# A minibinder against a gammaproteobacterial AIG2-like protein

The starting design is a 92-residue minibinder that rests a β-sheet and a helix against its target, a gamma-glutamylcyclotransferase AIG2-like domain-containing protein from Gammaproteobacteria.

Target sequence: MNRLFAYGTLCPDRENAHILGNIGGEWQKASVNGVVHTLDWGPDQGLPALVLDENAPKVSGLVFSTDKLAEHWPMLDEFEGFQYQRVKVMVEFETGEMIESWTYQMNPHAKPMQLESERT

Starting design: MKKDIEPKAKQEGNGWEIQFIGKDEEGYEVPLAVLYIKRDENGNLKQIEAAVDDEVPDNQKEVAKELVEEFVKEFLEFDKEREEVLRRALGQ

All structures here are computed, and the effect of each substitution is inferred from the predicted interface rather than measured.

Binder strand 4 and the following loop run alongside a stretch near the target's C-terminus, with A50, V52 and D54 making backbone hydrogen bonds to target M113, K111 and H109, respectively. On one side, binder P31, V34, Y36 and A51 cover a patch formed by target W41, P43 and F82. On the other, binder I48 and A50 join K65, V68, E69 and V72 of helix 1 around target M113 and L115. Each mutant is made from and compared with the reference, meaning the best design so far, initially this one.

1. K10→R + E49→P + D54→L greatly reduces predicted binding. In the reference, K10 and E49 hydrogen-bond to the backbone of target E78 and G42, respectively, and D54 forms a salt bridge with target K111. The mutant cannot be placed reliably. Proline cannot replace the glutamate's hydrogen bond and may distort strand 4, though the other substitutions could share the blame.

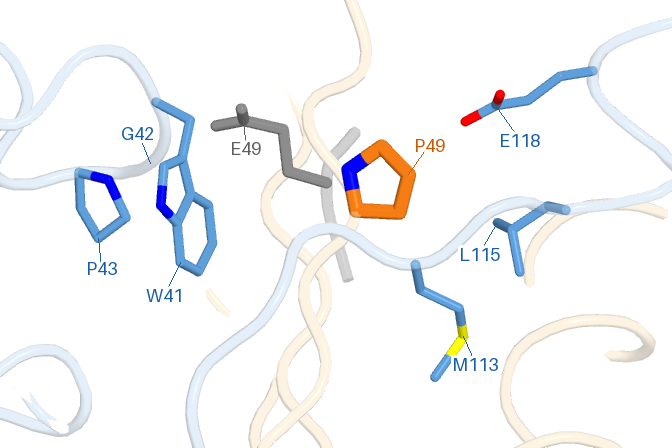
E49→P near target W41, G42 and P43, with the old side chain gray, the new one orange and target residues blue. The close-ups each come from a single predicted structure, whose polar contacts are dashed; only those that persist from model to model count as bonds in the text.

2. P7→K + K38→E + D54→G is expected to hurt badly. P7 has no stable target contact, but K38 lies against target P43 and hydrogen-bonds to the backbone of target G42. No dependable complex emerges, perhaps because glutamate cannot donate that bond and glycine removes the side chain lying against target H109 and K111.

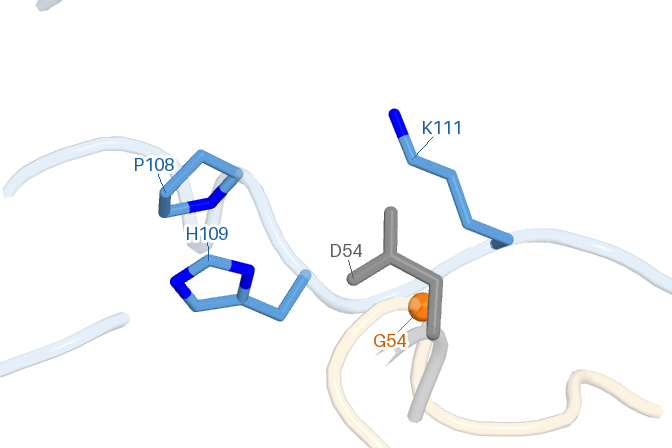
D54→G, overlaid on the reference pose, beside target H109 and K111.

3. V34→I + Y36→F leaves predicted binding essentially unchanged and is not kept. I34 reaches target P43 as well as F82, while F36 stays on target P43 and trades W41 for G42. Elsewhere, binder E17 and D53 gain packing, while K10 loses its hydrogen bond and D54 its salt bridge. The tyrosine hydroxyl appears dispensable in this setting.

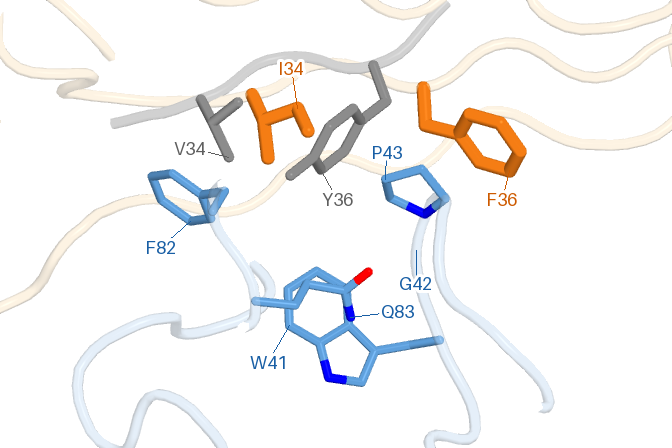
Y36→F and V34→I with target W41, G42, P43 and F82.

4. Y36→R + D53→R makes the design far less likely to bind, by the model. Y36 rests on target W41 and P43, whereas D53 only grazes target F82 and H109. The mutant's position is uncertain, but two long, charged side chains plausibly suit this largely nonpolar patch poorly.

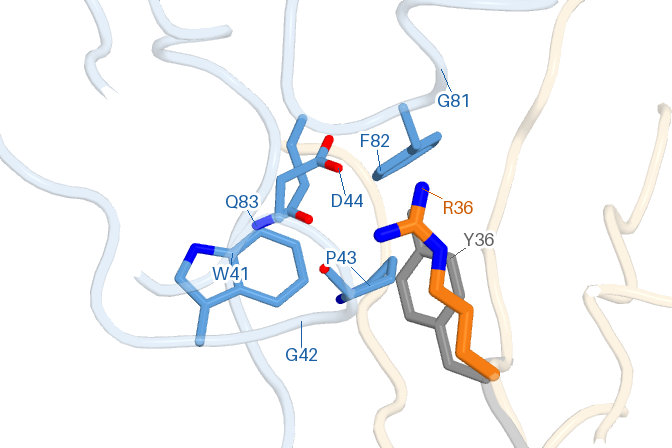
Y36→R, overlaid on the reference pose, near target W41, P43 and F82.

5. K10→N + E49→N + E69→Y is expected to give a weaker binder. The original side chains hydrogen-bond to the target backbone at E78, G42 and E116, and E69 also lies against target L115. Asparagine may be too short for the first two bonds and tyrosine too bulky for the third, though there is no trustworthy pose to confirm it.

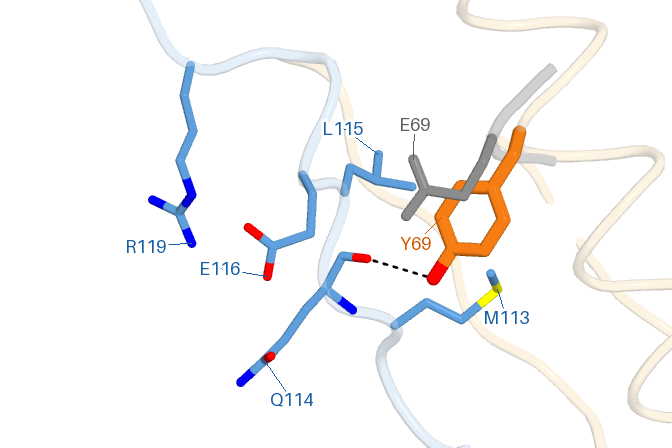
E69→Y beside target M113, L115 and E116.

6. With E17→L + E49→T + A51→L, predicted binding falls sharply. E17 is peripheral, E49 bonds to target G42, and the small A51 sits against target W41 and F82. The model finds no convincing arrangement for the mutant. Leucine at 51 may crowd those rings and push the paired strands apart, compounding any loss at 49.

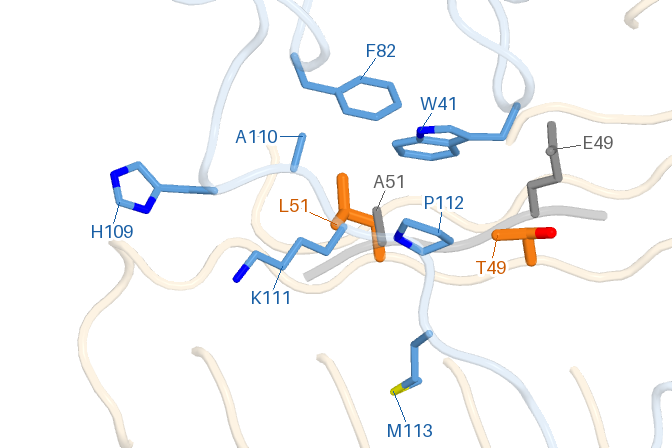
A51→L and E49→T with target W41, F82 and the stretch from H109 to M113.

7. Q19→Y + Y36→N + D53→L is expected to be a much weaker binder. Q19 and D53 only brush target F82, so Y36 is the one substantial contact replaced. Asparagine would cover target W41 and P43 less well than a ring does, a tentative explanation since the docking is unresolved.

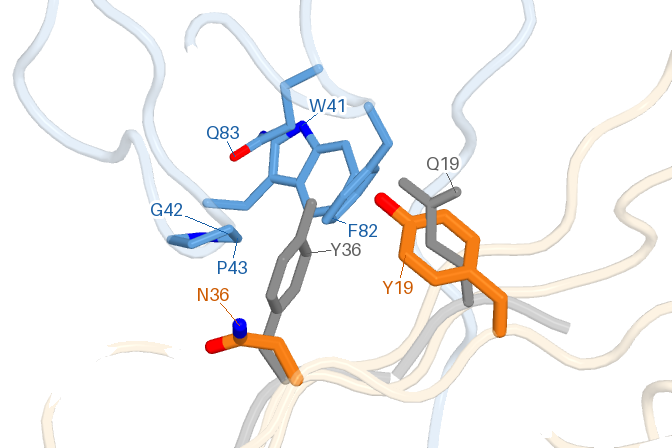
Y36→N and Q19→Y near target W41, P43 and F82.

8. Q19→E + Y36→R + V72→H strongly reduces predicted binding. Both nonpolar patches are affected: arginine replaces the ring on target W41 and P43, and a larger, more polar histidine replaces the valine on target L115. Either could explain why no clear binding mode remains, while Q19 has little contact to lose.

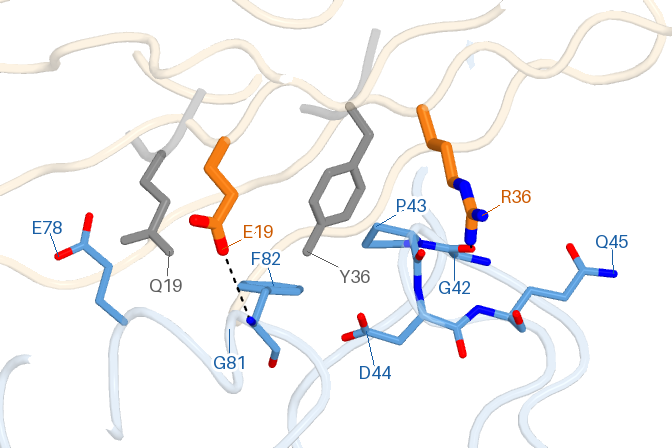
Y36→R and Q19→E near target P43, D44, G81 and F82.

9. P31→I + K65→I improves predicted binding, and this mutant becomes the reference. The partners stay the same, target F82 for position 31 and target M113 for position 65. Isoleucine may suit strand 3 better than proline, and it offers methionine a wholly nonpolar neighbour in place of lysine. The two contributions cannot be separated here.

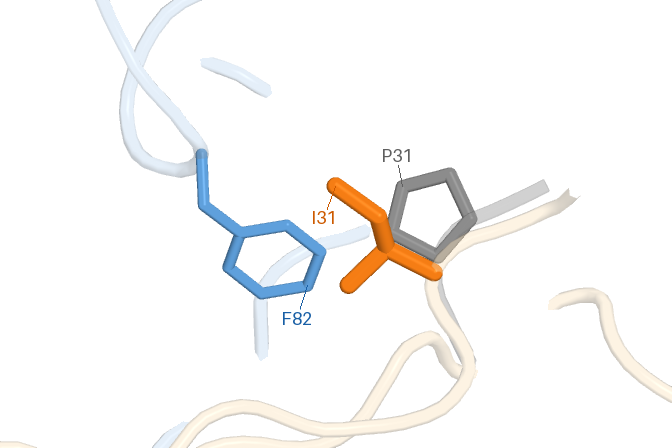
P31→I beside target F82.

10. I31→P + E49→N + I65→K is expected to hurt considerably. The restored proline and lysine still meet target F82 and M113, but N49 loses the hydrogen bond to target G42 and only skims the surface. This mutant amounts to the starting design with E49→N. Because the drop seems larger than the preceding gain, the glutamate probably matters in its own right.

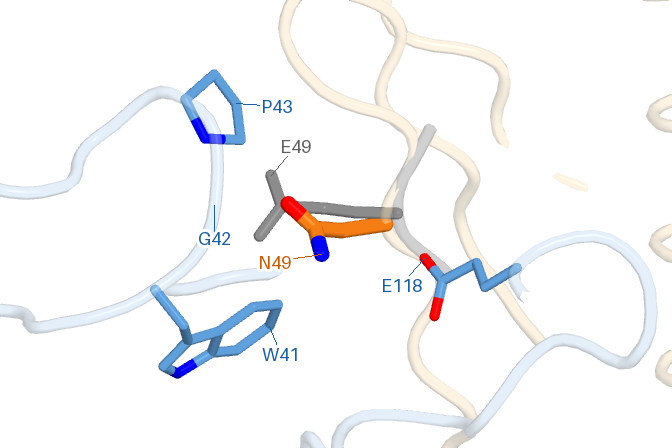
E49→N with target W41, G42, P43 and E118.

11. Y36→P + V52→H is much less likely to bind, by the model. In the reference, Y36 touches target P43, while V52 pairs with the backbone of target K111 and leans on target M113. The new contacts cannot be read with confidence. Proline may disrupt strand 3, and histidine may fit poorly against the methionine.

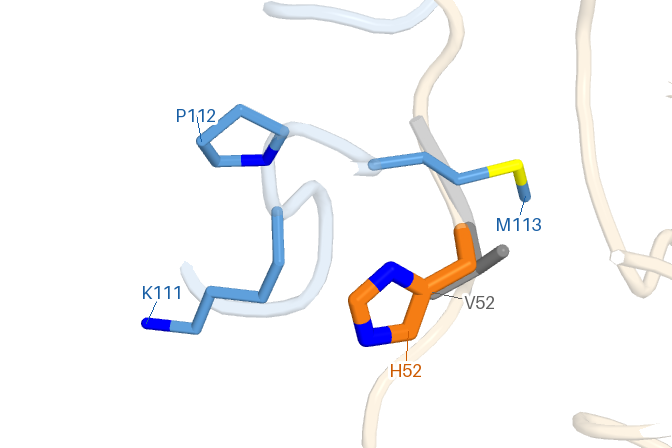
V52→H beside target K111, P112 and M113.

12. A50→E + E55→R brings a large reduction in predicted binding. A50 bonds to the backbone of target M113 and tucks its methyl group against target M113 and L115, while E55 hydrogen-bonds to target H109. Burying a larger, charged group at 50 is a likely reason the mutant finds no settled position, though arginine may contribute.

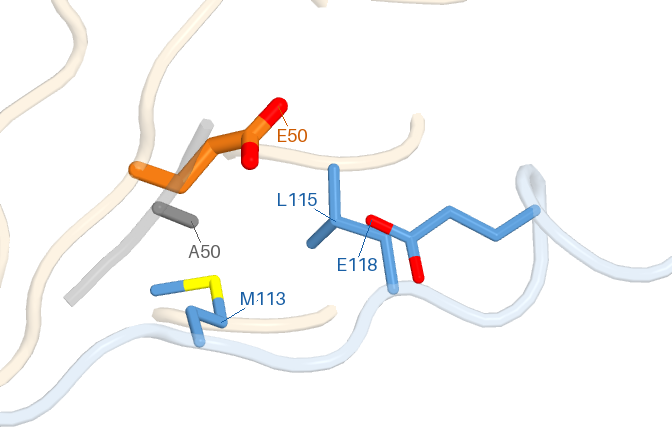
A50→E with target M113, L115 and E118.

13. V34→R + V52→W + E55→L is expected to weaken binding severely. The valines contact target F82 and M113, respectively, and E55 meets target H109. With no reliable complex to inspect, the plausible causes are a charge beside the phenylalanine and an oversized ring where the strands pair.

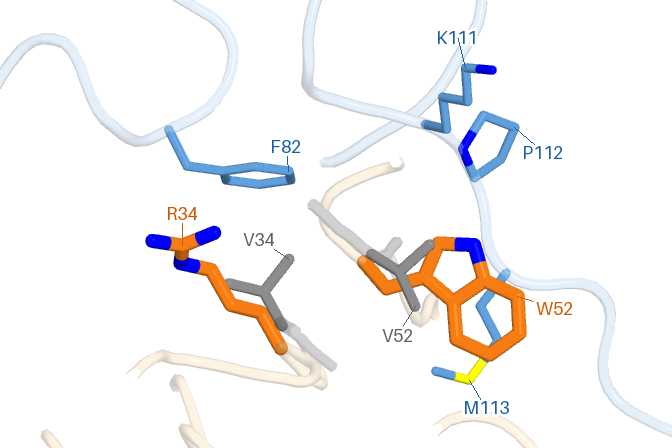
V52→W and V34→R near target F82, K111 and M113.

14. For K10→A + I48→V + D53→P, predicted binding is greatly reduced. K10 hardly reaches target E78 in this reference, whereas I48 contacts target L115 and D53 contacts target F82. The mutant's placement is doubtful. Proline may bend the backbone between the hydrogen bonds made by binder V52 and D54, and valine may loosen the packing at 48.

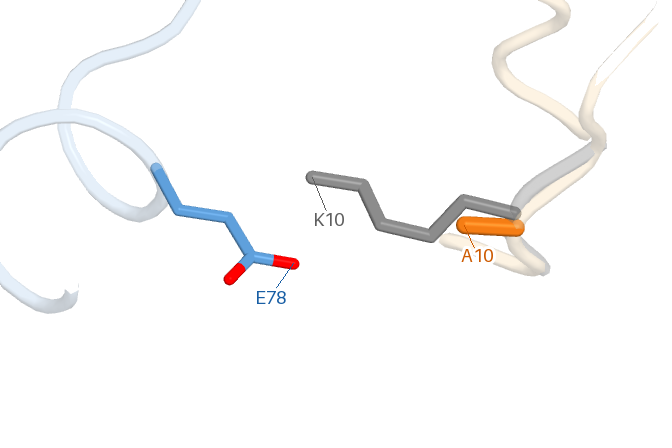
K10→A, overlaid on the reference pose, near target E78.

15. I31→L + D54→T makes no appreciable difference to predicted binding, so the reference stands. Leucine keeps the contact with target F82. Threonine keeps the backbone pairing with target H109, hydrogen-bonds to that residue's backbone through its side chain, and still touches target K111. A negative charge at 54 therefore seems unnecessary when a small polar residue takes its place.

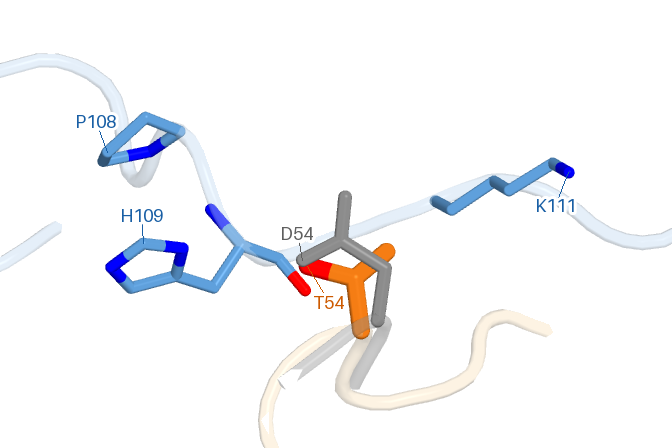
D54→T beside target P108, H109 and K111.

16. Q19→H + V34→L + D53→T is expected to be a stronger binder and is carried forward as the reference. Where V34 meets only target F82, L34 spans target W41, P43 and F82. T53 stays on target F82, and H19 has no consistent contact. Binder E17, Y36 and E49 gain packing on the target's W41–P43 loop, while V52 loses its contact with target M113. Fuller coverage by leucine is an appealing explanation, but no mutant isolates it.

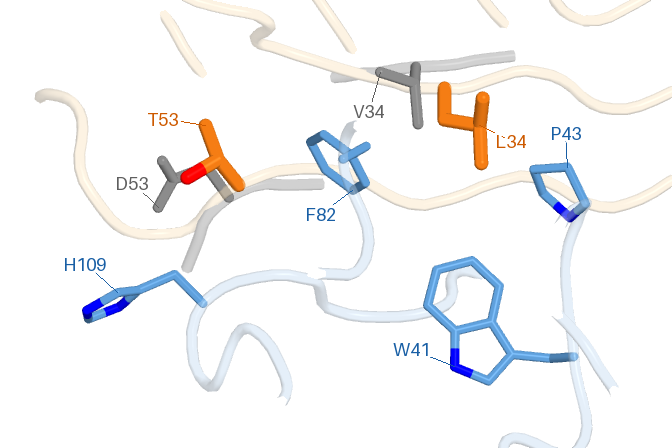
V34→L and D53→T with target W41, P43, F82 and H109.

17. E55→H + E62→K is expected to help, and both substitutions enter the reference. Histidine lies against target H109, as the glutamate does, while neither residue at 62 makes lasting contact with the target. Binder E49 loses its packing on target W41. These contacts do not explain the gain.

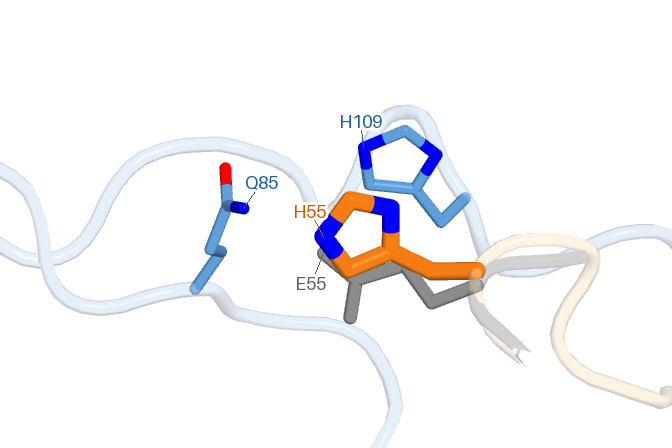
E55→H near target Q85 and H109.

18. Q47→I + E69→Q + L76→F leaves the design far less likely to bind, by the model. Q47 has no regular partner, and L76 scarcely meets target S117. E69 lies against target M113, L115 and E116, bonding to the backbone of the last despite their like charges. Glutamine would remove that repulsion, yet no credible pose results. The carboxylate may be the better hydrogen-bond acceptor, or the other substitutions may disturb the binder's own packing.

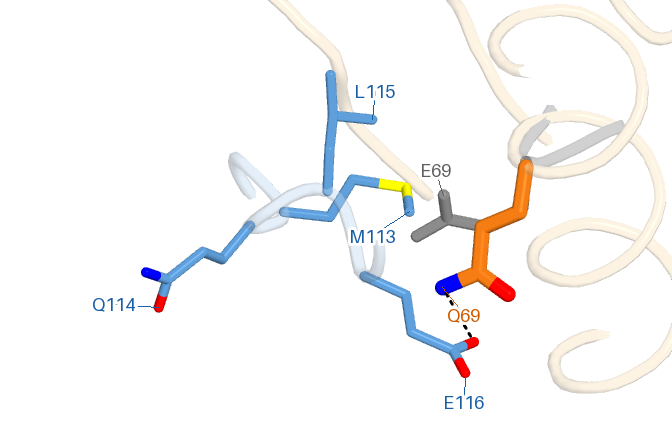
E69→Q beside target M113, L115 and E116.

The best design overall is mutant 17, whose predicted binding is far better than that of the start and whose interface is modelled with confidence. It carries Q19→H + P31→I + V34→L + D53→T + E55→H + E62→K + K65→I. In its modelled complex, binder H19 also touches target G81, and binder K8 forms a salt bridge with target E78.

Final design: MKKDIEPKAKQEGNGWEIHFIGKDEEGYEVILALLYIKRDENGNLKQIEAAVTDHVPDNQKKVAIELVEEFVKEFLEFDKEREEVLRRALGQ

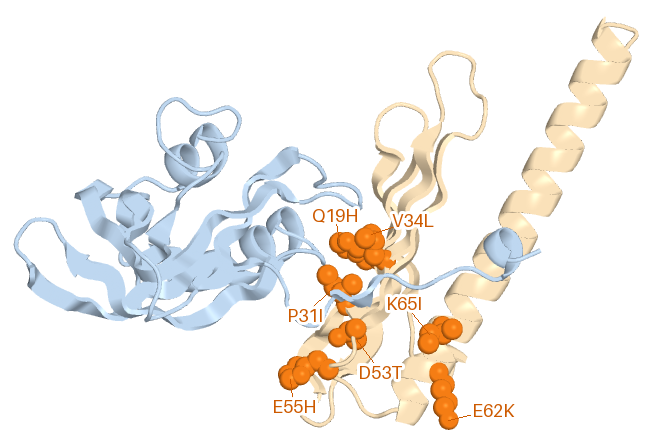
The whole final complex, with the target pale blue, the binder pale orange and side chains that differ from the start as orange spheres.

The predictions favor a binder that pairs its backbone with target H109, K111 and M113 through positions 54, 52 and 50, and keeps the side chains along that stretch compact. That means alanine at 50 and 51, valine at 52, and threonine or aspartate at 53 and 54. Histidine at 55 is compatible with target H109.

Over target W41, P43 and F82, they favor isoleucine or leucine at 31, leucine at 34 and an aromatic ring at 36. Around target M113 and L115, they favor aliphatic residues at 48, 65, 68 and 72. Glutamates at 49 and 69 flank these patches with hydrogen bonds to the target backbone at G42 and E116, and every mutant replacing either has reduced predicted binding.

The predictions disfavor proline in strands 3 and 4, charge at 34, 36 or 50, and bulky side chains at 51 to 53. Every mutant combines several substitutions, so these preferences are firmer as a pattern than at any single position.